# Mutating a minibinder against a Chromatiaceae blue-light sensor

The target was the sensor of blue-light using FAD from Chromatiaceae, possibly a single domain of it.

Target sequence: MEHLSRILYVSRTSQGVGEAELKQILEQSNRHNKEQRISGILCAGGGHFIQVLEGPQEAVFRLYGRILDDRRHYDSLLIGVAPIKQRMFQGWSMGYLSNPPEVMEARRKQLLAMWERRAEADELVVLMRKFLEQLRG

Starting binder sequence: MIVEVTFEDSDGEEVTVEVDKDDPPSVQFFAFLDIIMALPPERAGDLYEDYLESKGIEAESETMDDNLDFYYDIIEILLEEQ

This is the structural model for those sequences.
């Protein structure tokens, strides 16, 4: 039985990440994600990323670890982790949504408030944090 | 026009998410994310299966619809379950 997970995270784009760098991120993500059965949507705007990823749990956790090491963004925060029965974004190895800065800022604030209420008790979030601690050192 | 979607979350608490039909599609997608991250996995899976059946789409096929506005149909399924 394959365990699938969906994660939602936010981050800030690093200095110098413009359209060319974003295009590279999307192309690389599409190739890698297809090979790993990972699906997702990247929302970007105003110096923020908001991303949802779905796929086999270990592959998604490992990918998030690589994302944390990617210098094209920083201040990553894992908003949620959930078990799933099937991927909902299956047609999208990495889909893309552009948003105005003020929309992204408001959404980030909303997600942070939700995170403050929920994150400490979730067993999958704890598991993912422990997994990521091993990768980082 | 604001539509209210009400459901039980994974903890059994009643949650209402507002979807503003006058918002850009990308903003409405955020409301959709709120719904699917809060729904119990079984319920979220069932909704997606209902959507796939409504379109005649087989899950995990190479011909999967890649139209990102599928979430409108899922929201409508939720609203019709009253």
């Amino acid at each position: 039985m394959e365990h699938l997970s969906r994660i939602l995270y936010v981050s800030r784009t690093s200095q110098g990440v413009g359209e060319a760098e974003l295009k590279q991120i999307l192309e690389q993500s599409n190739r890698h994600n297809k090979e790993q059965r990972i699906s997702g949507i990247l929302c970007a705007g105003g110096g923020h990323f908001i991303q949802v990823l779905e796929g086999p749990q270990e592959a998604v956790f490992r990918l998030y670890g690589r994302i944390l090491d990617d210098r094209r963004h920083y201040d990553s925060l894992l908003i949620g982790v959930a078990p799933i029965k099937q991927r909902m974004f299956q047609g999208w190895s990495m889909g893309y949504l552009s948003n105005p800065p003020e929309v992204m800022e408001a959404r980030r604030k909303q997600l942070l408030a939700m995170w403050e209420r929920r994150a400490e008790a979730d067993e999958l979030v704890v598991l993912m944090r422990k997994f990521l601690e091993q990768l980082r050192g | 026009m604001i539509v209210e979607v009400t459901f039980e979350d994974s903890d059994g608490e009643e949650v209402t998410v507002e979807v503003d039909k006058d918002d850009p599609p990308s903003v409405q997608f955020f409301a959709f994310l709120d719904i699917i991250m809060a729904l119990p996995p079984e319920r979220a899976g069932d909704l997606y299966e209902d959507y796939l059946e409504s379109k005649g789409i087989e899950a995990e096929s190479e011909t999967m619809d890649d139209n990102l506005d599928f979430y409108y149909d899922i929201i409508e399924i939720l609203l019709e379950e009253q």

All structures, and all gains, losses and ties in binding, were computed rather than measured.

1. With proline in place of the binder's Ala59 and threonine in place of Asn67, predicted binding was better than at the start. Loop residue Ala59 had only grazed target Gln86 and Gln90, whereas proline rested against Gln90. In helix 3, Thr67 traded a faint contact with target Trp92 for packing on Phe89. Either closer fit may have helped, although contacts also shifted elsewhere. This variant became the template, the best design so far, on which further mutations were made.

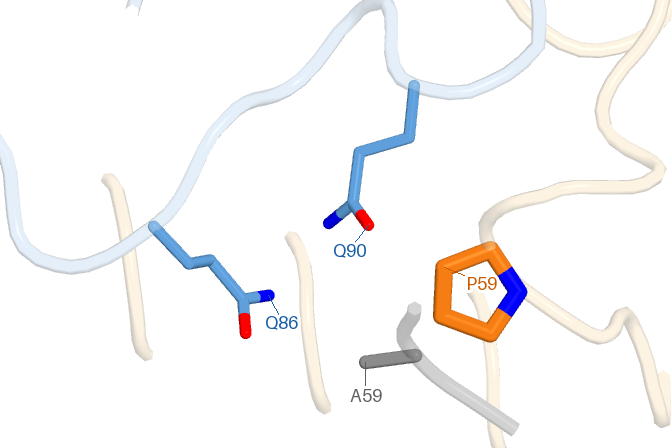
Proline in place of Ala59 near target Gln86 and Gln90, with the old side chain gray, the new one orange and target residues blue. These views use one predicted model apiece and draw its polar contacts as dashes; only those that persist from model to model count as bonds in the text.

2. Glutamine in place of Ile36 and leucine in place of Tyr48 produced far looser predicted binding than the template's. Ile36, in helix 1, had packed against target Arg6, Met88 and Phe89. Tyr48, in helix 2, had lain against target Gln86 and Met88 and hydrogen-bonded to the Met88 backbone. The variant could not be placed reliably, but both mutations plausibly weakened the cover over Met88.

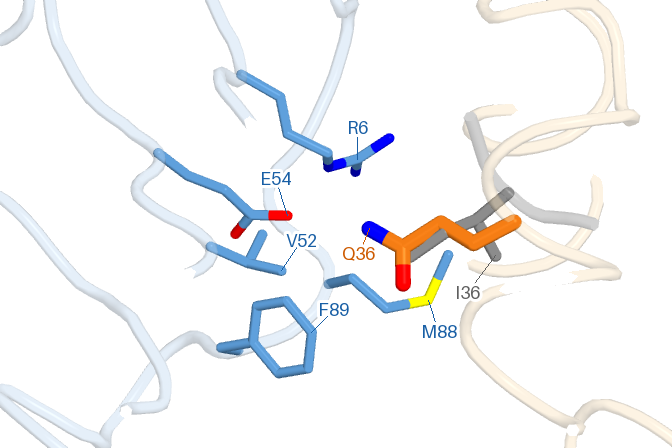
Glutamine in place of Ile36, with target Arg6, Met88 and Phe89.

3. After lysine was put in place of Ser26 and leucine in place of Phe32, the binder showed a large loss in predicted affinity. These helix 1 residues had served different roles: Ser26 hydrogen-bonded to target Asn99, and Phe32 leaned on target Phe89. No dependable complex emerged to show whether the long, charged lysine or the missing aromatic ring mattered more.

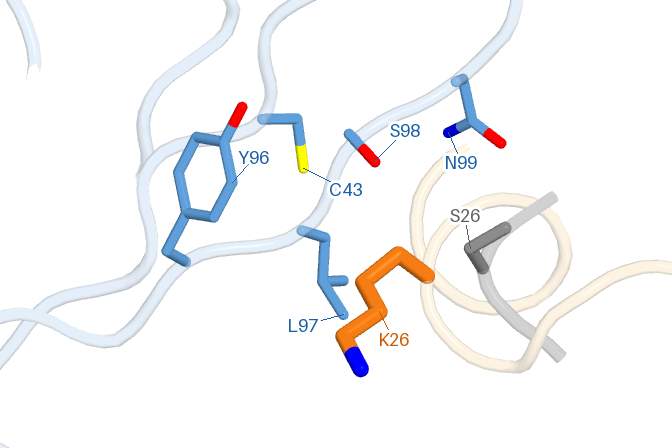
Lysine in place of Ser26, overlaid on the template's pose near target Leu97 and Asn99.

4. A variant with alanine in place of Ser26 and glutamate in place of Asp46 came out far behind the template in the predictions. Its position on the target was uncertain. Alanine lacked the hydroxyl that had bonded to target Asn99, while glutamate kept the charge that had paired Asp46 with target Lys85. Chemistry made the serine the likelier loss, though neither mutation was tried alone.

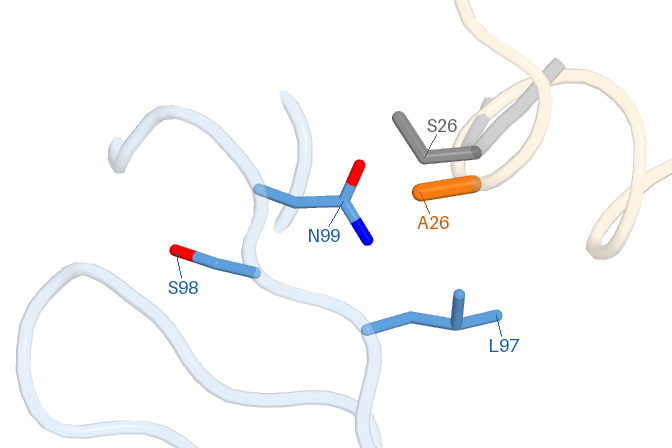
Alanine in place of Ser26, beside target Leu97, Ser98 and Asn99.

5. Compared with the template, the binder carrying phenylalanine in place of Asp34 and tryptophan in place of Tyr48 lost predicted affinity. Phe34 packed against target Gln110 and Leu111 but gave up the salt bridge to Arg107. Trp48 stayed on target Met88, shifting its hydrogen bond to the backbone of Arg87. Binder Ser26 also lost its bonds to target Asn99. The new contacts, here and elsewhere, apparently did not repay those lost.

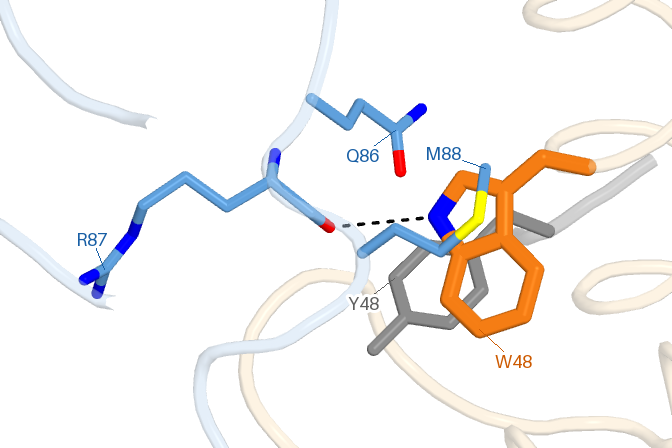
Tryptophan in place of Tyr48, with target Gln86, Arg87 and Met88.

6. With glutamine in place of Glu62, modelled binding was better. The glutamate, in a binder loop, had merely skimmed the target loop from Met88 to Trp92. Glutamine hydrogen-bonded to the Met88 backbone and packed against Trp92. An amide can donate a hydrogen bond to a backbone carbonyl, as a carboxylate cannot, which probably explained the gain. The mutation joined the template.

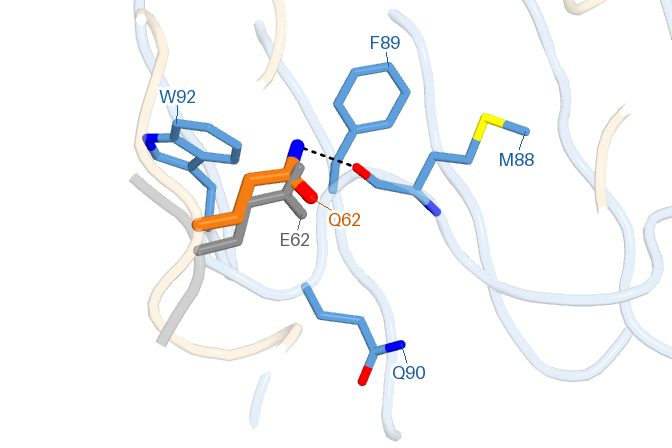
Glutamine in place of Glu62, with target Met88, Phe89, Gln90 and Trp92.

7. Aspartate in place of Glu42, methionine in place of Leu52 and tryptophan in place of Phe70 produced looser computed binding. The shorter Asp42 scarcely reached target Lys85, with which glutamate had formed a salt bridge. Met52 lost leucine's slight contact with target Gln86, and Trp70 sat on target Met88 as phenylalanine had. The broken bridge was the most visible cost, though not a proven cause.

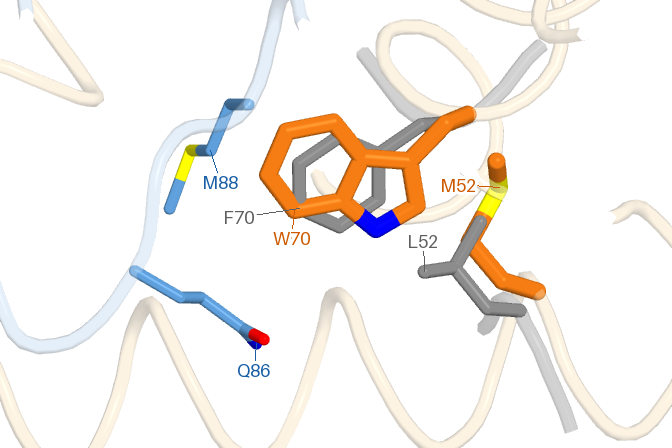
Tryptophan in place of Phe70 and methionine in place of Leu52, with target Gln86 and Met88.

8. After isoleucine was put in place of Leu33, predicted affinity was about level with the template's. Leucine had touched Val52 on a target strand, and isoleucine also reached Leu8 and Phe89, but binder Phe29 lost contact with target Cys43. This hydrophobic patch seemed to accept either isomer, and the template kept leucine.

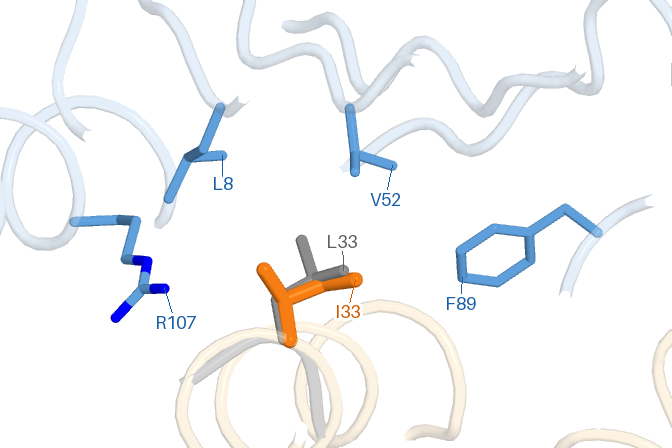
Isoleucine in place of Leu33, among target Leu8, Val52 and Phe89.

9. A variant with asparagine in place of Asp34, tyrosine in place of Glu49 and aspartate in place of Glu60 was predicted to fall far behind the template. Asp34 had formed a salt bridge with target Arg107, and Glu49 with target Lys85, while Glu60 had only brushed the target. No trustworthy pose was found, but removing acids opposite basic residues was a reasonable explanation.

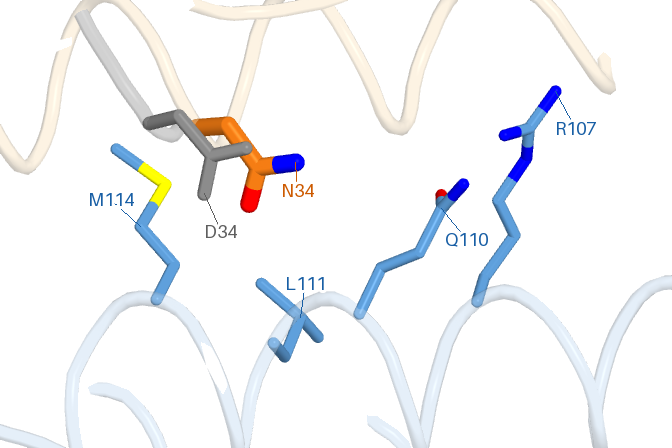
Asparagine in place of Asp34, with target Arg107, Gln110, Leu111 and Met114.

10. Relative to the template, the binder carrying alanine in place of Ser26, tryptophan in place of Phe29 and valine in place of Ile36 showed a large loss of computed affinity. Phe29 had nestled among target Ile41, Cys43, Phe89 and Leu97, where tryptophan may have been too bulky. Alanine again removed the hydroxyl facing target Asn99, and valine offered less surface to target Met88 and Phe89. Without a reliable complex, these explanations remained conjecture.

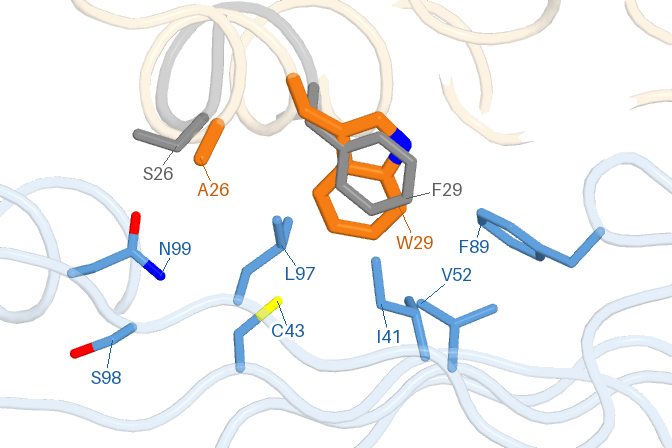
Tryptophan in place of Phe29 and alanine in place of Ser26, with target Ile41, Cys43, Phe89, Leu97 and Asn99.

11. With glutamine in place of Ala44, leucine in place of Tyr71 and valine in place of Ile75, predicted binding improved. Ala44, in helix 2, had hardly reached target Met88; the longer glutamine packed against it and hydrogen-bonded to target Arg6. Positions 71 and 75, in helix 3, made no lasting target contact before or after. The contacts pointed to Gln44, although the others could have acted through the binder's fold. All three entered the template.

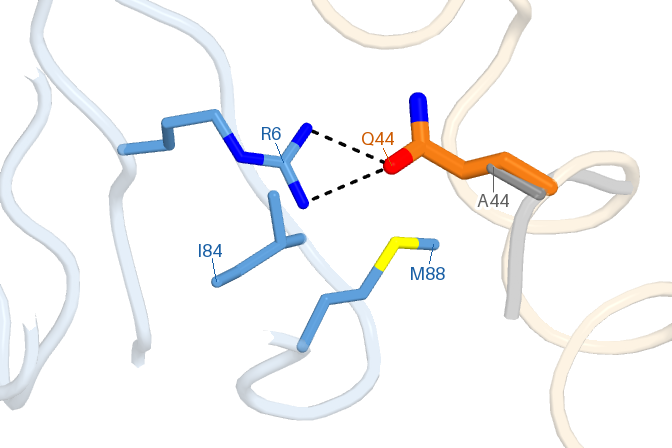
Glutamine in place of Ala44, with target Arg6, Ile84 and Met88.

12. Isoleucine in place of Ser26 and histidine in place of Phe30 produced much looser modelled binding. Phe30 had packed against target Cys43, Ile50, Asn99 and Arg107. The smaller, more polar histidine probably suited that site poorly, and isoleucine could not reproduce serine's side-chain bond to Asn99. The variant's own contacts could not be established.

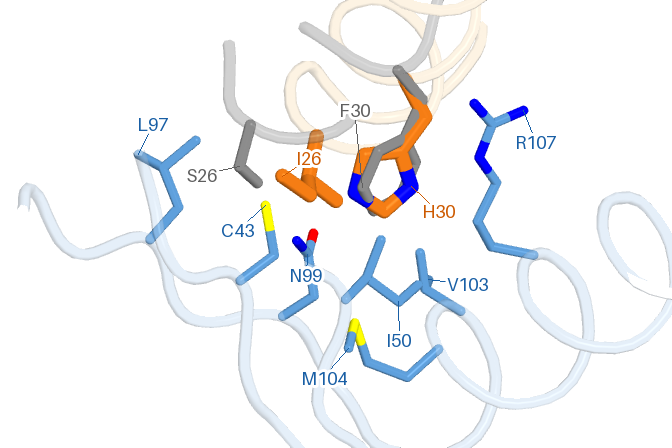
Histidine in place of Phe30 and isoleucine in place of Ser26, overlaid on the template's pose near target Cys43, Ile50, Asn99 and Arg107.

13. After glutamine was put in place of Ile36, alanine in place of Pro59 and leucine in place of Met64, predicted affinity dropped sharply. Gln36 still touched target Met88 but lost Arg6 and Phe89. Ala59 exchanged packing on target Gln90 for a backbone hydrogen bond with Gly91, and Leu64 kept target Trp92 but lost Leu97. Thinner packing at these sites probably outweighed the contacts gained.

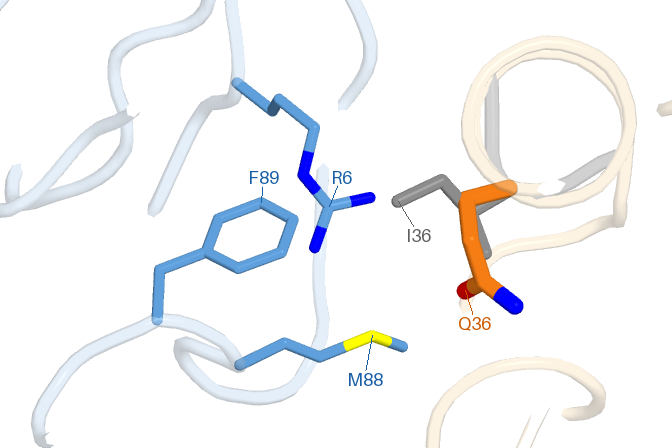
Glutamine in place of Ile36, beside target Arg6, Met88 and Phe89.

14. A variant with leucine in place of Phe32 and glutamine in place of Ile36 came out far behind the template in predicted binding. Leu32 made no stable target contact, and Gln36 again retained only target Met88, so both positions let go of target Phe89. Every variant containing Gln36 had fared very poorly, suggesting a need for a nonpolar side chain there, although other mutations always accompanied it.

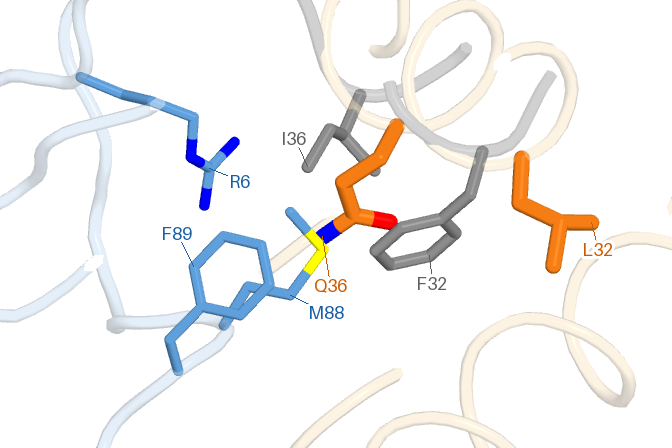
Glutamine in place of Ile36 and leucine in place of Phe32, with target Arg6, Met88 and Phe89.

15. Compared with the template, the binder carrying serine in place of Phe30 showed a large loss of predicted affinity. It could no longer be positioned with confidence. This single mutation isolated the importance of Phe30: a small, polar serine presumably left empty the space that the ring had filled between target Cys43, Ile50, Asn99 and Arg107.

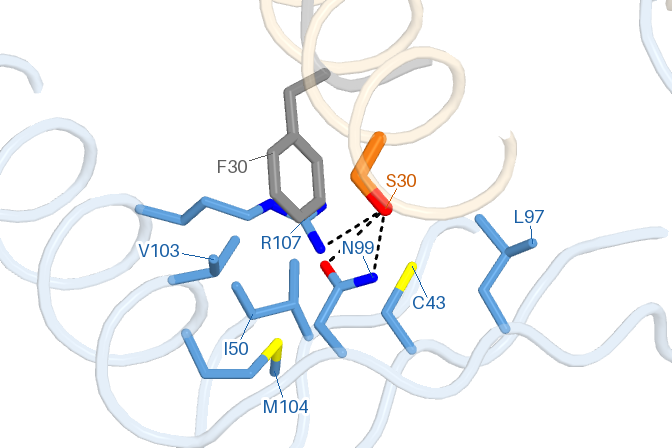
Serine in place of Phe30, with target Cys43, Ile50, Asn99 and Arg107.

16. Methionine in place of Phe29, tryptophan in place of Phe30 and lysine in place of Glu60 produced far looser predicted binding. No convincing arrangement of the complex was obtained. Glu60 had only grazed target Gln90 and Gly91, so suspicion fell on the replacement of the closely packed phenylalanines. Together with the histidine and serine results, this suggested that position 30 needed phenylalanine's size and shape as well as an aromatic ring.

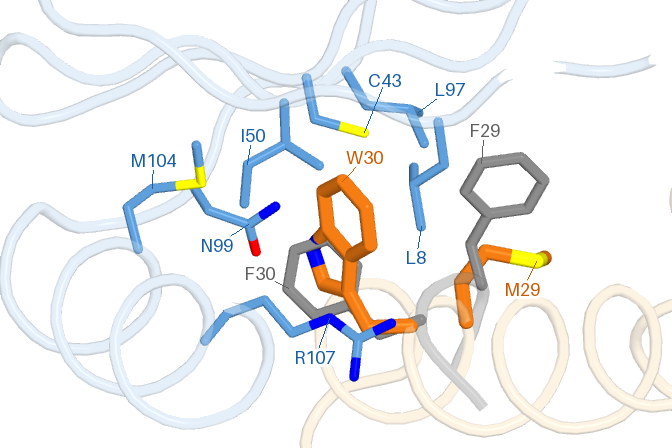
Tryptophan in place of Phe30 and methionine in place of Phe29, overlaid on the template's pose near target Cys43, Ile50, Leu97 and Arg107.

The best design was variant 11, which had a confidently modelled interface and was predicted to bind far better than the start. It carried Gln44, Pro59, Gln62, Thr67, Leu71 and Val75.

Final binder sequence: MIVEVTFEDSDGEEVTVEVDKDDPPSVQFFAFLDIIMALPPERQGDLYEDYLESKGIEPESQTMDDTLDFLYDIVEILLEEQ

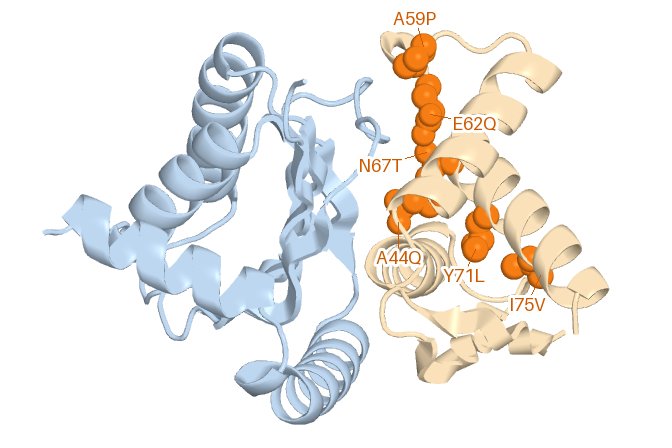
The final complex, with the target pale blue, the binder pale orange and side chains that differ from the start as orange spheres.

The predictions favored a binder whose first helix laid a hydrophobic face across the target's strands and its Met88 and Phe89. That face had phenylalanine at 29, 30 and 32, leucine or isoleucine at 33, isoleucine at 36 and methionine at 37, with the most direct evidence of need at Phe30. Around it, they favored polar partners: Ser26 for target Asn99, Asp34 for target Arg107, and acids at 42, 46 and 49 for target Lys85. Glutamine at 62 suited the target's Met88 backbone, glutamine at 44 appeared to suit its Arg6, and Tyr48 and Pro59 packed along its loop from Gln86 to Gln90.

The predictions disfavored a small, polar residue at binder position 30. On the less certain evidence of combined mutations, they also argued against resizing the interface aromatics, making position 36 polar, replacing Ser26, and shortening or neutralizing the acids that formed salt bridges.